# Minibinder design review: a DUF6916 domain-containing protein

The target is a DUF6916 domain-containing protein from Halomonadaceae.

Target sequence: MLGTITAADFQPLQGKVCVFEVTPTHSMQFTVEQVESRPDCQVPGSGEAREPFCVLLSGQQDEAGFTSATGVLRLGDAATLEGVYINRVLPPMGGDPRPWYQLVFN

Starting binder: SNRLIELFEYLLEFSKEFLEENGVPSESFLKIAREKGREFFKNSKSREFTEENVEKVFEILLQPVSLFFGNNAKVMEDYHEKLEEEIEKFKKQ

The predicted pose of the binder on its target:
Amino acid sequence: MLGTITAADFQPLQGKVCVFEVTPTHSMQFTVEQVESRPDCQVPGSGEAREPFCVLLSGQQDEAGFTSATGVLRLGDAATLEGVYINRVLPPMGGDPRPWYQLVFN
Amino acid sequence: SNRLIELFEYLLEFSKEFLEENGVPSESFLKIAREKGREFFKNSKSREFTEENVEKVFEILLQPVSLFFGNNAKVMEDYHEKLEEEIEKFKKQ
């Protein structure tokens, strides 16, 4: 799943909420804000690897959040992704002063 | 003092070596990271050596590194741990 999911799989989720399970008893909600293709980040020697893309996520206002974590990302009923690494990023220009995160598939 | 900028440059060099040790040419990483650092350091308060700003420097470096390794949680966890170690070494100089 992680090696085969594409930007097209994420595009319908833009503006919607997904659930990230940091542990089995600790979950967070993220809004899918942006899906961006990143062919400039192709790792050399990857063969016919999928075109790299990143997903910008926003957390809830006033949450402490995390710098990075690996966990389970639930995309509603569409998919469940295990072993997903998500890292904190600075808010984009004009973005709300809530926690923002990046998810990368390359 | 430009101590936070010095930390950023120290960590930038470490991160360049990390990418290269993992088989990724560092040119794109350096371009992205330097641009984000330049933007962040425009404000004088962003240059203050505080825990908040150290965390933001950490985030600035994680963002472009994860563009190359974000599909590999083990590599990113290794990078995170090593970056924390380098920050602590820098603080104790």

All structures and binding effects here are computed predictions, not measurements.

## Helix 3 and its neighbours

Ser28Arg+Glu59Leu appears to improve predicted binding. Binder Ser28, on helix 2, only grazes target Asp40, whereas Arg28 rests against it and hydrogen-bonds to its backbone. On helix 3, Leu59 takes over the contact with target Arg88, plausibly suiting that side chain's hydrocarbon stem. Binder Gln63 also gains a hydrogen bond to target Gln102. Either edit could be responsible, and this mutant becomes the parent.

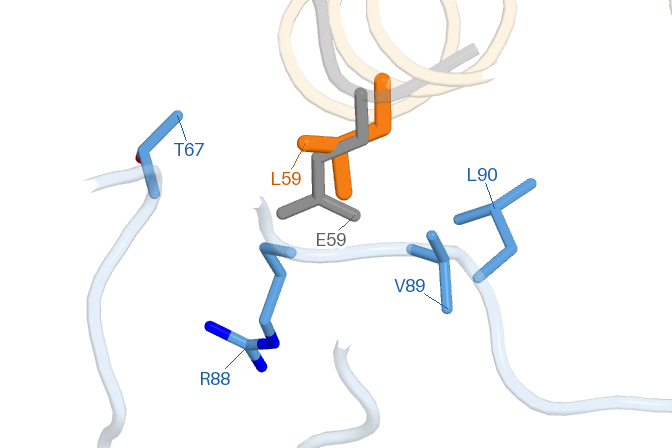
Glu59Leu, with the old side chain in gray, the new in orange, and target Thr67, Arg88, Val89 and Leu90 in blue. Here and below, any dashes link polar atoms that lie close in one sampled model; only those that persist from model to model count as bonds in the text.

Predicted binding after Leu59Arg+Ser66Thr is weaker. Arg59 puts a positive charge beside target Arg88. Thr66 adds packing against target Tyr85, Asn87 and Val104 and keeps serine's hydrogen bond to Asn87, but loses the one to Gln102. Repulsion or the missing bond may explain the drop, and the parent stands.

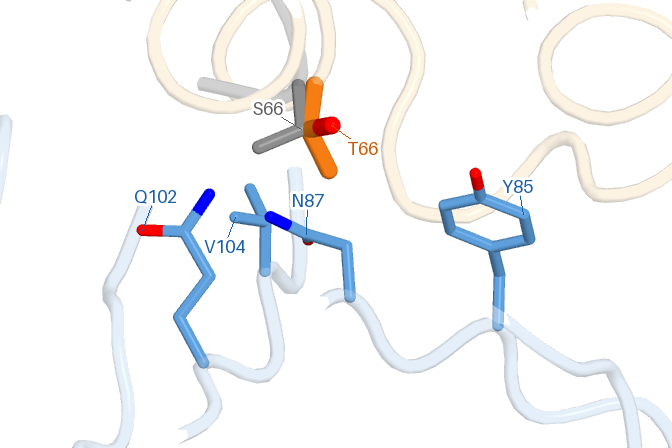
Ser66Thr among target Tyr85, Asn87, Gln102 and Val104.

If Leu59Val+Ile60Leu+Leu67Tyr+Gly70Glu is applied, binding is expected to fall sharply. Val59 and Leu60 both touch target Leu90, Tyr67 reaches target Arg38, and Glu70 forms a salt bridge with target Arg50. However, binder Ser66 and the Phe68 backbone lose their hydrogen bonds to target Asn87 and Asn106, respectively. Larger side chains around the end of helix 3 may unsettle its fit.

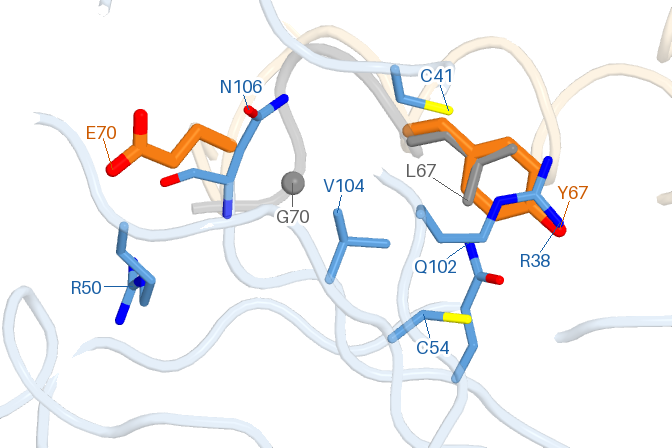
Leu67Tyr+Gly70Glu near target Arg38, Cys41, Arg50 and Asn106.

With Pro25Ala+Leu62Ile, modelled binding deteriorates versus the parent. Ala25 gives up the loop proline's contact with target Pro44, while Ile62 still lies against target Asn87. Losing the rigid ring could matter, as could placing a β-branched residue in a helix.

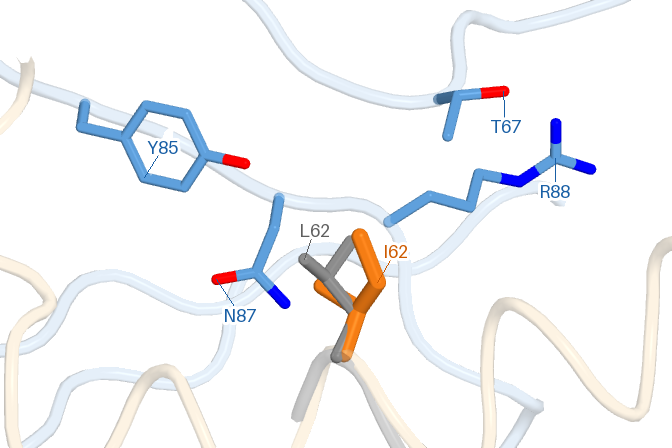
Leu62Ile beside target Thr67, Tyr85, Asn87 and Arg88.

Modelling Glu48Lys+Phe58Leu suggests better binding. Binder position 48 has no stable target contact before or after, and Leu58 only brushes target Thr67, where phenylalanine packed. Elsewhere, binder Glu55 gains a hydrogen bond to that threonine, Leu67 meets target Cys54, and Glu77 meets target Tyr85. Less bulk at 58 may let the helices settle, though the charge change could also contribute. Both edits enter the parent.

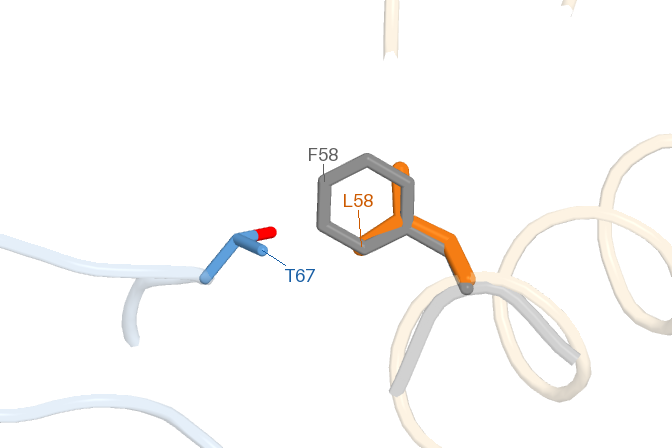
Phe58Leu next to target Thr67.

## Around target Arg88 and Leu90

Leu59Asp+Phe68Tyr appears to impair predicted binding severely. Asp59 forms a salt bridge with target Arg88, but Tyr68 loses the ring's packing against target Cys41, and binder Arg28, Glu55 and Gln63 each lose a hydrogen bond. The ion pair may not repay the cost of stripping water from aspartate, although the tyrosine could be equally to blame.

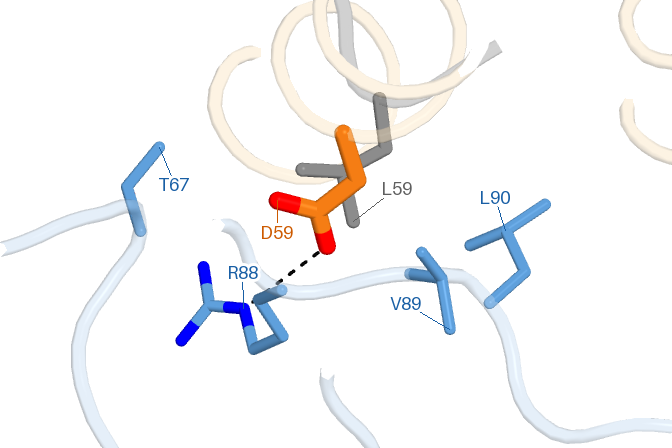
Leu59Asp facing target Thr67, Arg88, Val89 and Leu90.

Computed binding after Lys56Phe+Met76Asp is much weaker. Binder position 56 still touches target Leu90, and position 76, on helix 4, still touches target Tyr85. A short, charged aspartate is probably a poorer partner for that ring than methionine. Binder Leu62 and Leu67 also lose contact with target Asn87 and Cys54, respectively.

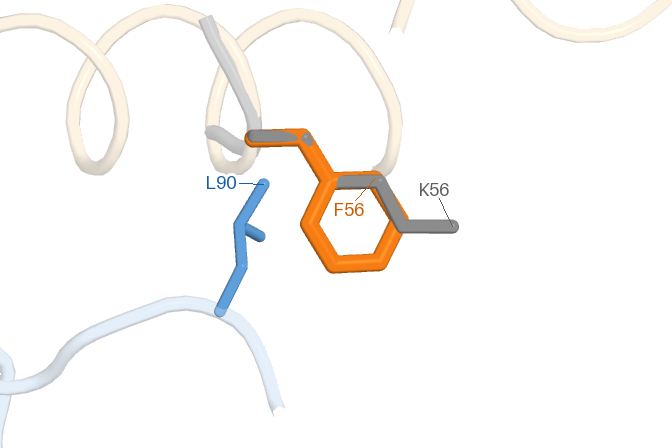
Lys56Phe beside target Leu90.

If the parent takes Arg28Met+Leu59Glu, binding is predicted to drop steeply. Met28 stays against target Asp40 but cannot supply arginine's hydrogen bonds to the backbone of target Asp40 and Gln42. Glu59 touches target Arg88 without forming a salt bridge. This supports the value of Arg28 and Leu59 as a pair, without separating them.

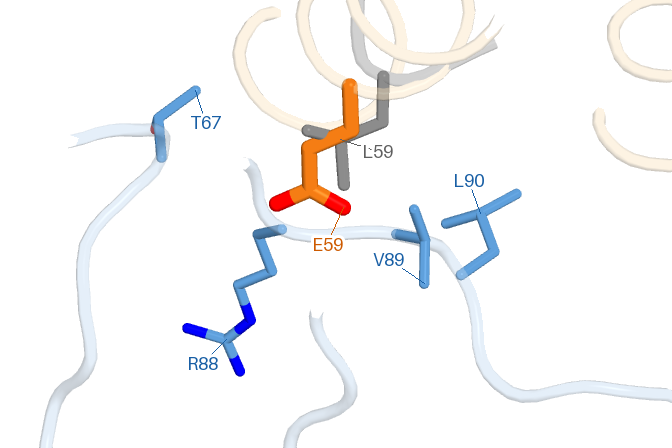
Leu59Glu with target Thr67, Arg88, Val89 and Leu90.

## The end of helix 3 and the flanking helices

With Ile32Asn+Glu55Gln+Ser66Thr+Phe68Tyr, modelled binding deteriorates greatly. Asn32 loses a light contact with the target loop around Asp40, and Gln55 lacks glutamate's hydrogen bond to target Thr67. Thr66 again keeps only part of serine's hydrogen bonding, this time to target Gln102, and Tyr68 again leaves target Cys41. These recurring losses make the latter edits suspect, though neither is tested alone.

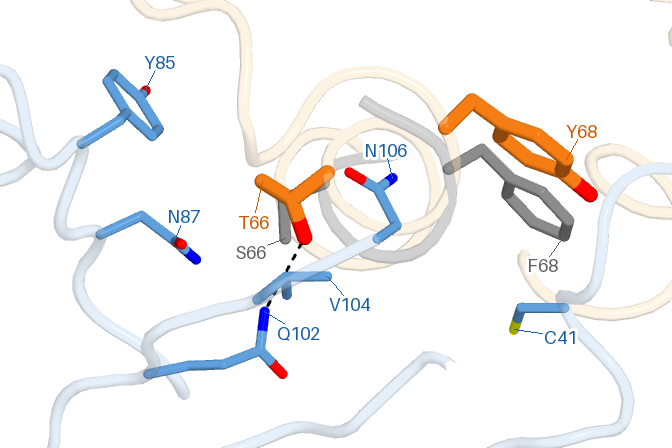
Ser66Thr+Phe68Tyr among target Cys41, Asn87, Gln102 and Asn106.

Modelling Leu62Phe+Leu67Phe+Ala73Ser+Met76Glu suggests far poorer binding. Phe67 adds contacts with target Arg38 and Val104, but binder Phe68 and Asn71 lose hydrogen bonds to target Asn106. Ser73 shifts from target Thr70 to Tyr85, where Glu76 now presents a charge. Crowding on helix 3 and added polarity on helix 4 are both plausible causes.

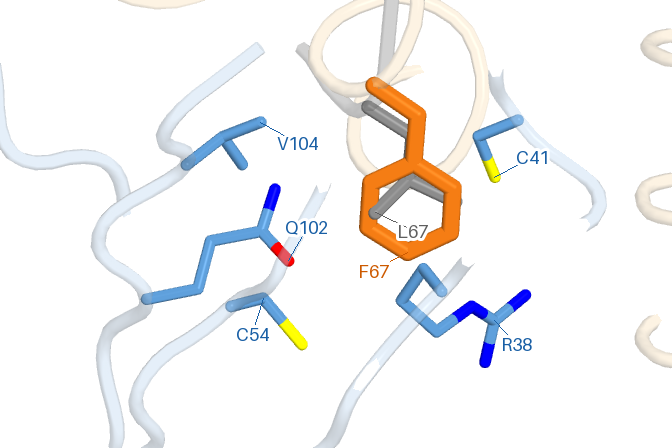
Leu67Phe near target Arg38, Cys41, Cys54 and Val104.

Ile32Tyr+Asn71Thr appears to weaken predicted binding. Tyr32 gains a hydrogen bond to target Asp40, and Thr71, in the loop after helix 3, bonds to target Val104 as well as Asn106. Meanwhile, binder Gln63 loses its backbone hydrogen bond to target Gln102, and Leu67 leaves target Cys54. The peripheral gains may come at the expense of the central fit.

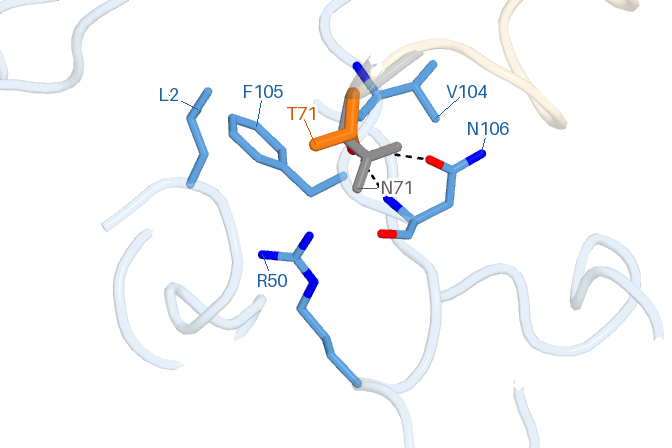
Asn71Thr beside target Leu2, Val104 and Asn106.

Predicted binding after Glu55Asp+Leu62Phe+Gln63Arg+Glu77Gln is far weaker. Asp55 and Gln77 lose the hydrogen bonds to target Thr67 and Thr70, respectively. Arg63 still bonds to target Gln102 but lacks glutamine's backbone hydrogen bond, while Phe62 stays against target Asn87. Extra bulk in mid-helix may compound these polar losses.

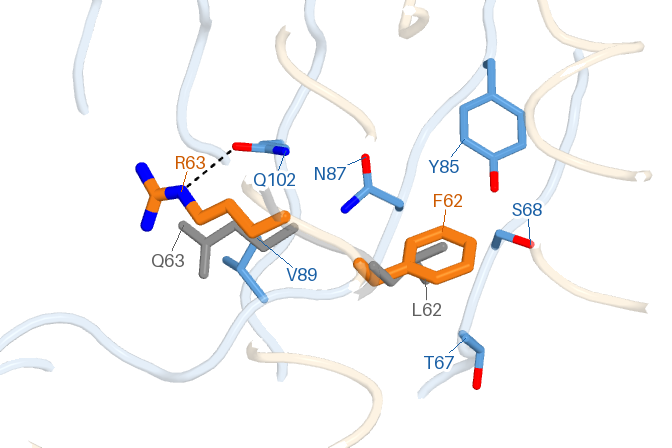
Gln63Arg+Leu62Phe facing target Tyr85, Asn87, Val89 and Gln102.

If Lys56Glu+Leu67Pro+Phe68Ile+Phe69Tyr is applied, binding is expected to plunge. The mutant cannot be placed reliably on the target, so its contacts are unknown. In the parent, Leu67 and Phe68 lie against target Cys41 and make backbone hydrogen bonds with target Asn106. Proline, which lacks an amide hydrogen, could distort that helical turn.

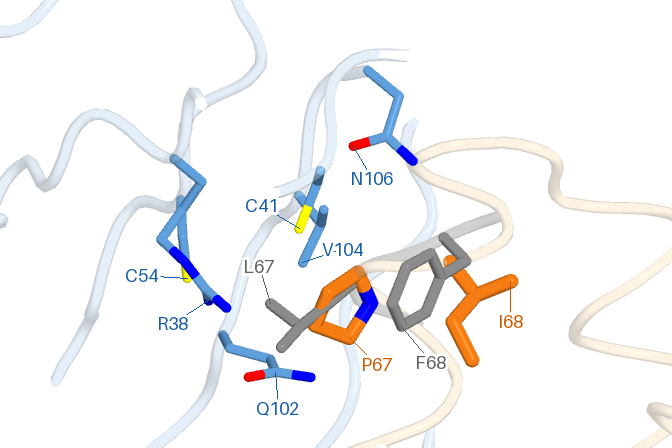
Leu67Pro+Phe68Ile with target Cys41, Cys54 and Asn106.

## Around target Thr67, Thr70 and Asn106

With Ile32Leu+Glu55Asp+Leu58Val+Leu59Phe, modelled binding holds roughly steady. Leu32 and Val58 remain marginal contacts, Asp55 lets go of target Thr67, and Phe59 spreads across target Thr67, Arg88 and Val89, perhaps compensating. Binder Leu67 also leaves target Cys54, so that loss alone is unlikely to explain the earlier large drops. The parent is kept.

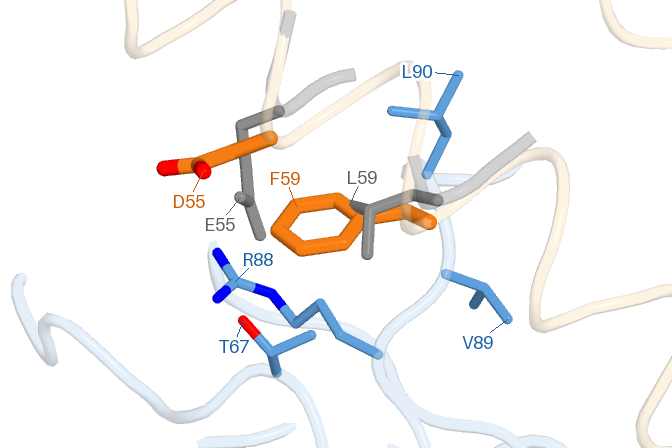
Leu59Phe+Glu55Asp near target Thr67, Arg88, Val89 and Leu90.

Modelling Asn2Gly+Glu55Gln+Phe69Leu+Glu77Asn suggests better binding. Gln55 keeps the hydrogen bond to target Thr67, and Asn77 keeps both the bond to target Thr70 and the contact with Tyr85. Gly2 has no stable target contact, and Leu69, like phenylalanine, only skims target Asn106. Neutral amides may be cheaper to bury than carboxylates, but the contacts themselves do not explain the gain. All four edits join the parent.

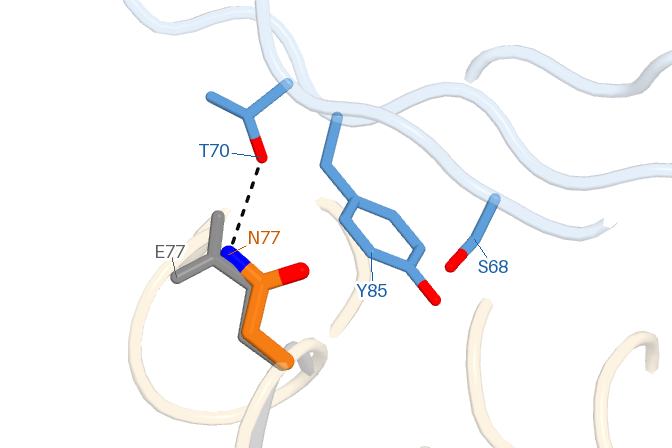
Glu77Asn beside target Ser68, Thr70 and Tyr85.

Leu59Gln+Asn71Asp appears to impair predicted binding greatly. Gln59 stays against target Arg88 but loses leucine's contact with target Leu90. Asp71 turns a glancing contact with target Arg50 into a salt bridge, while binder Gln55 loses its bond to target Thr67 and Leu62 its packing against target Asn87. Polarity at 59, or a pull from the loop, may disturb helix 3. Neither edit is kept.

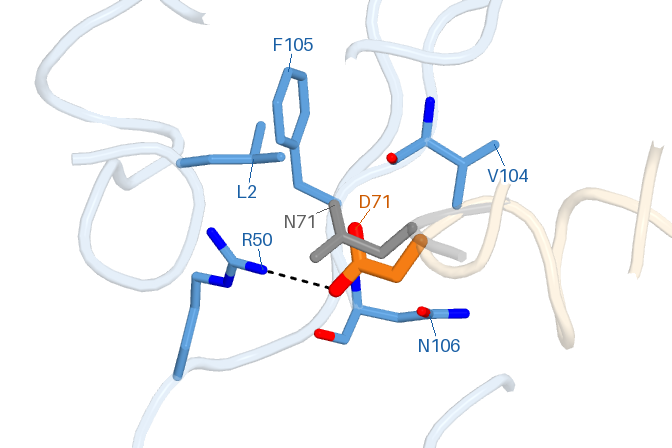
Asn71Asp among target Arg50, Phe105 and Asn106.

## The whole interface

The best design carries Asn2Gly+Ser28Arg+Glu48Lys+Glu55Gln+Phe58Leu+Glu59Leu+Phe69Leu+Glu77Asn. It is predicted to bind far better than the starting binder, with a confidently modelled interface.

Final sequence: SGRLIELFEYLLEFSKEFLEENGVPSERFLKIAREKGREFFKNSKSRKFTEENVQKVLLILLQPVSLFLGNNAKVMNDYHEKLEEEIEKFKKQ

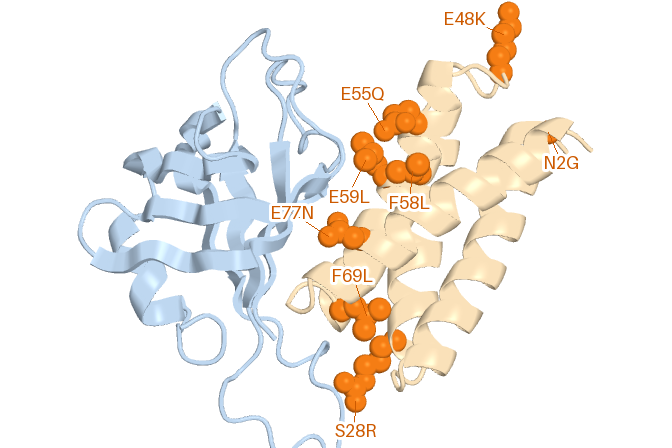
The final complex, with the target in pale blue, the binder in pale orange, and side chains that differ from the start as orange spheres.

Because every mutant combines edits, preferences at single positions are inferences. The predictions favor an interface carried by binder helix 3, with leucine at 59 against target Arg88 and Leu90, though phenylalanine seems tolerated. They favor retaining binder Leu62 and Ser66 at target Asn87, Gln63 bonded to target Gln102, and nonpolar Leu67 and Phe68 at target Cys41, with their backbone bonds to target Asn106 intact. On the flanks, they favor Arg28 donating hydrogen bonds to the target backbone, Met76 against target Tyr85, leucine over phenylalanine at 58, and neutral amides at 55 and 77.

The predictions disfavor charged or polar residues at binder position 59, acids at 76, threonine at 66, tyrosine at 68, aromatics at 62 or 67, and proline at 67. New salt bridges to target Arg50 or Arg88 appear only in mutants predicted to bind far more weakly, so preserving the fit of helix 3 looks more valuable than reaching for those charges.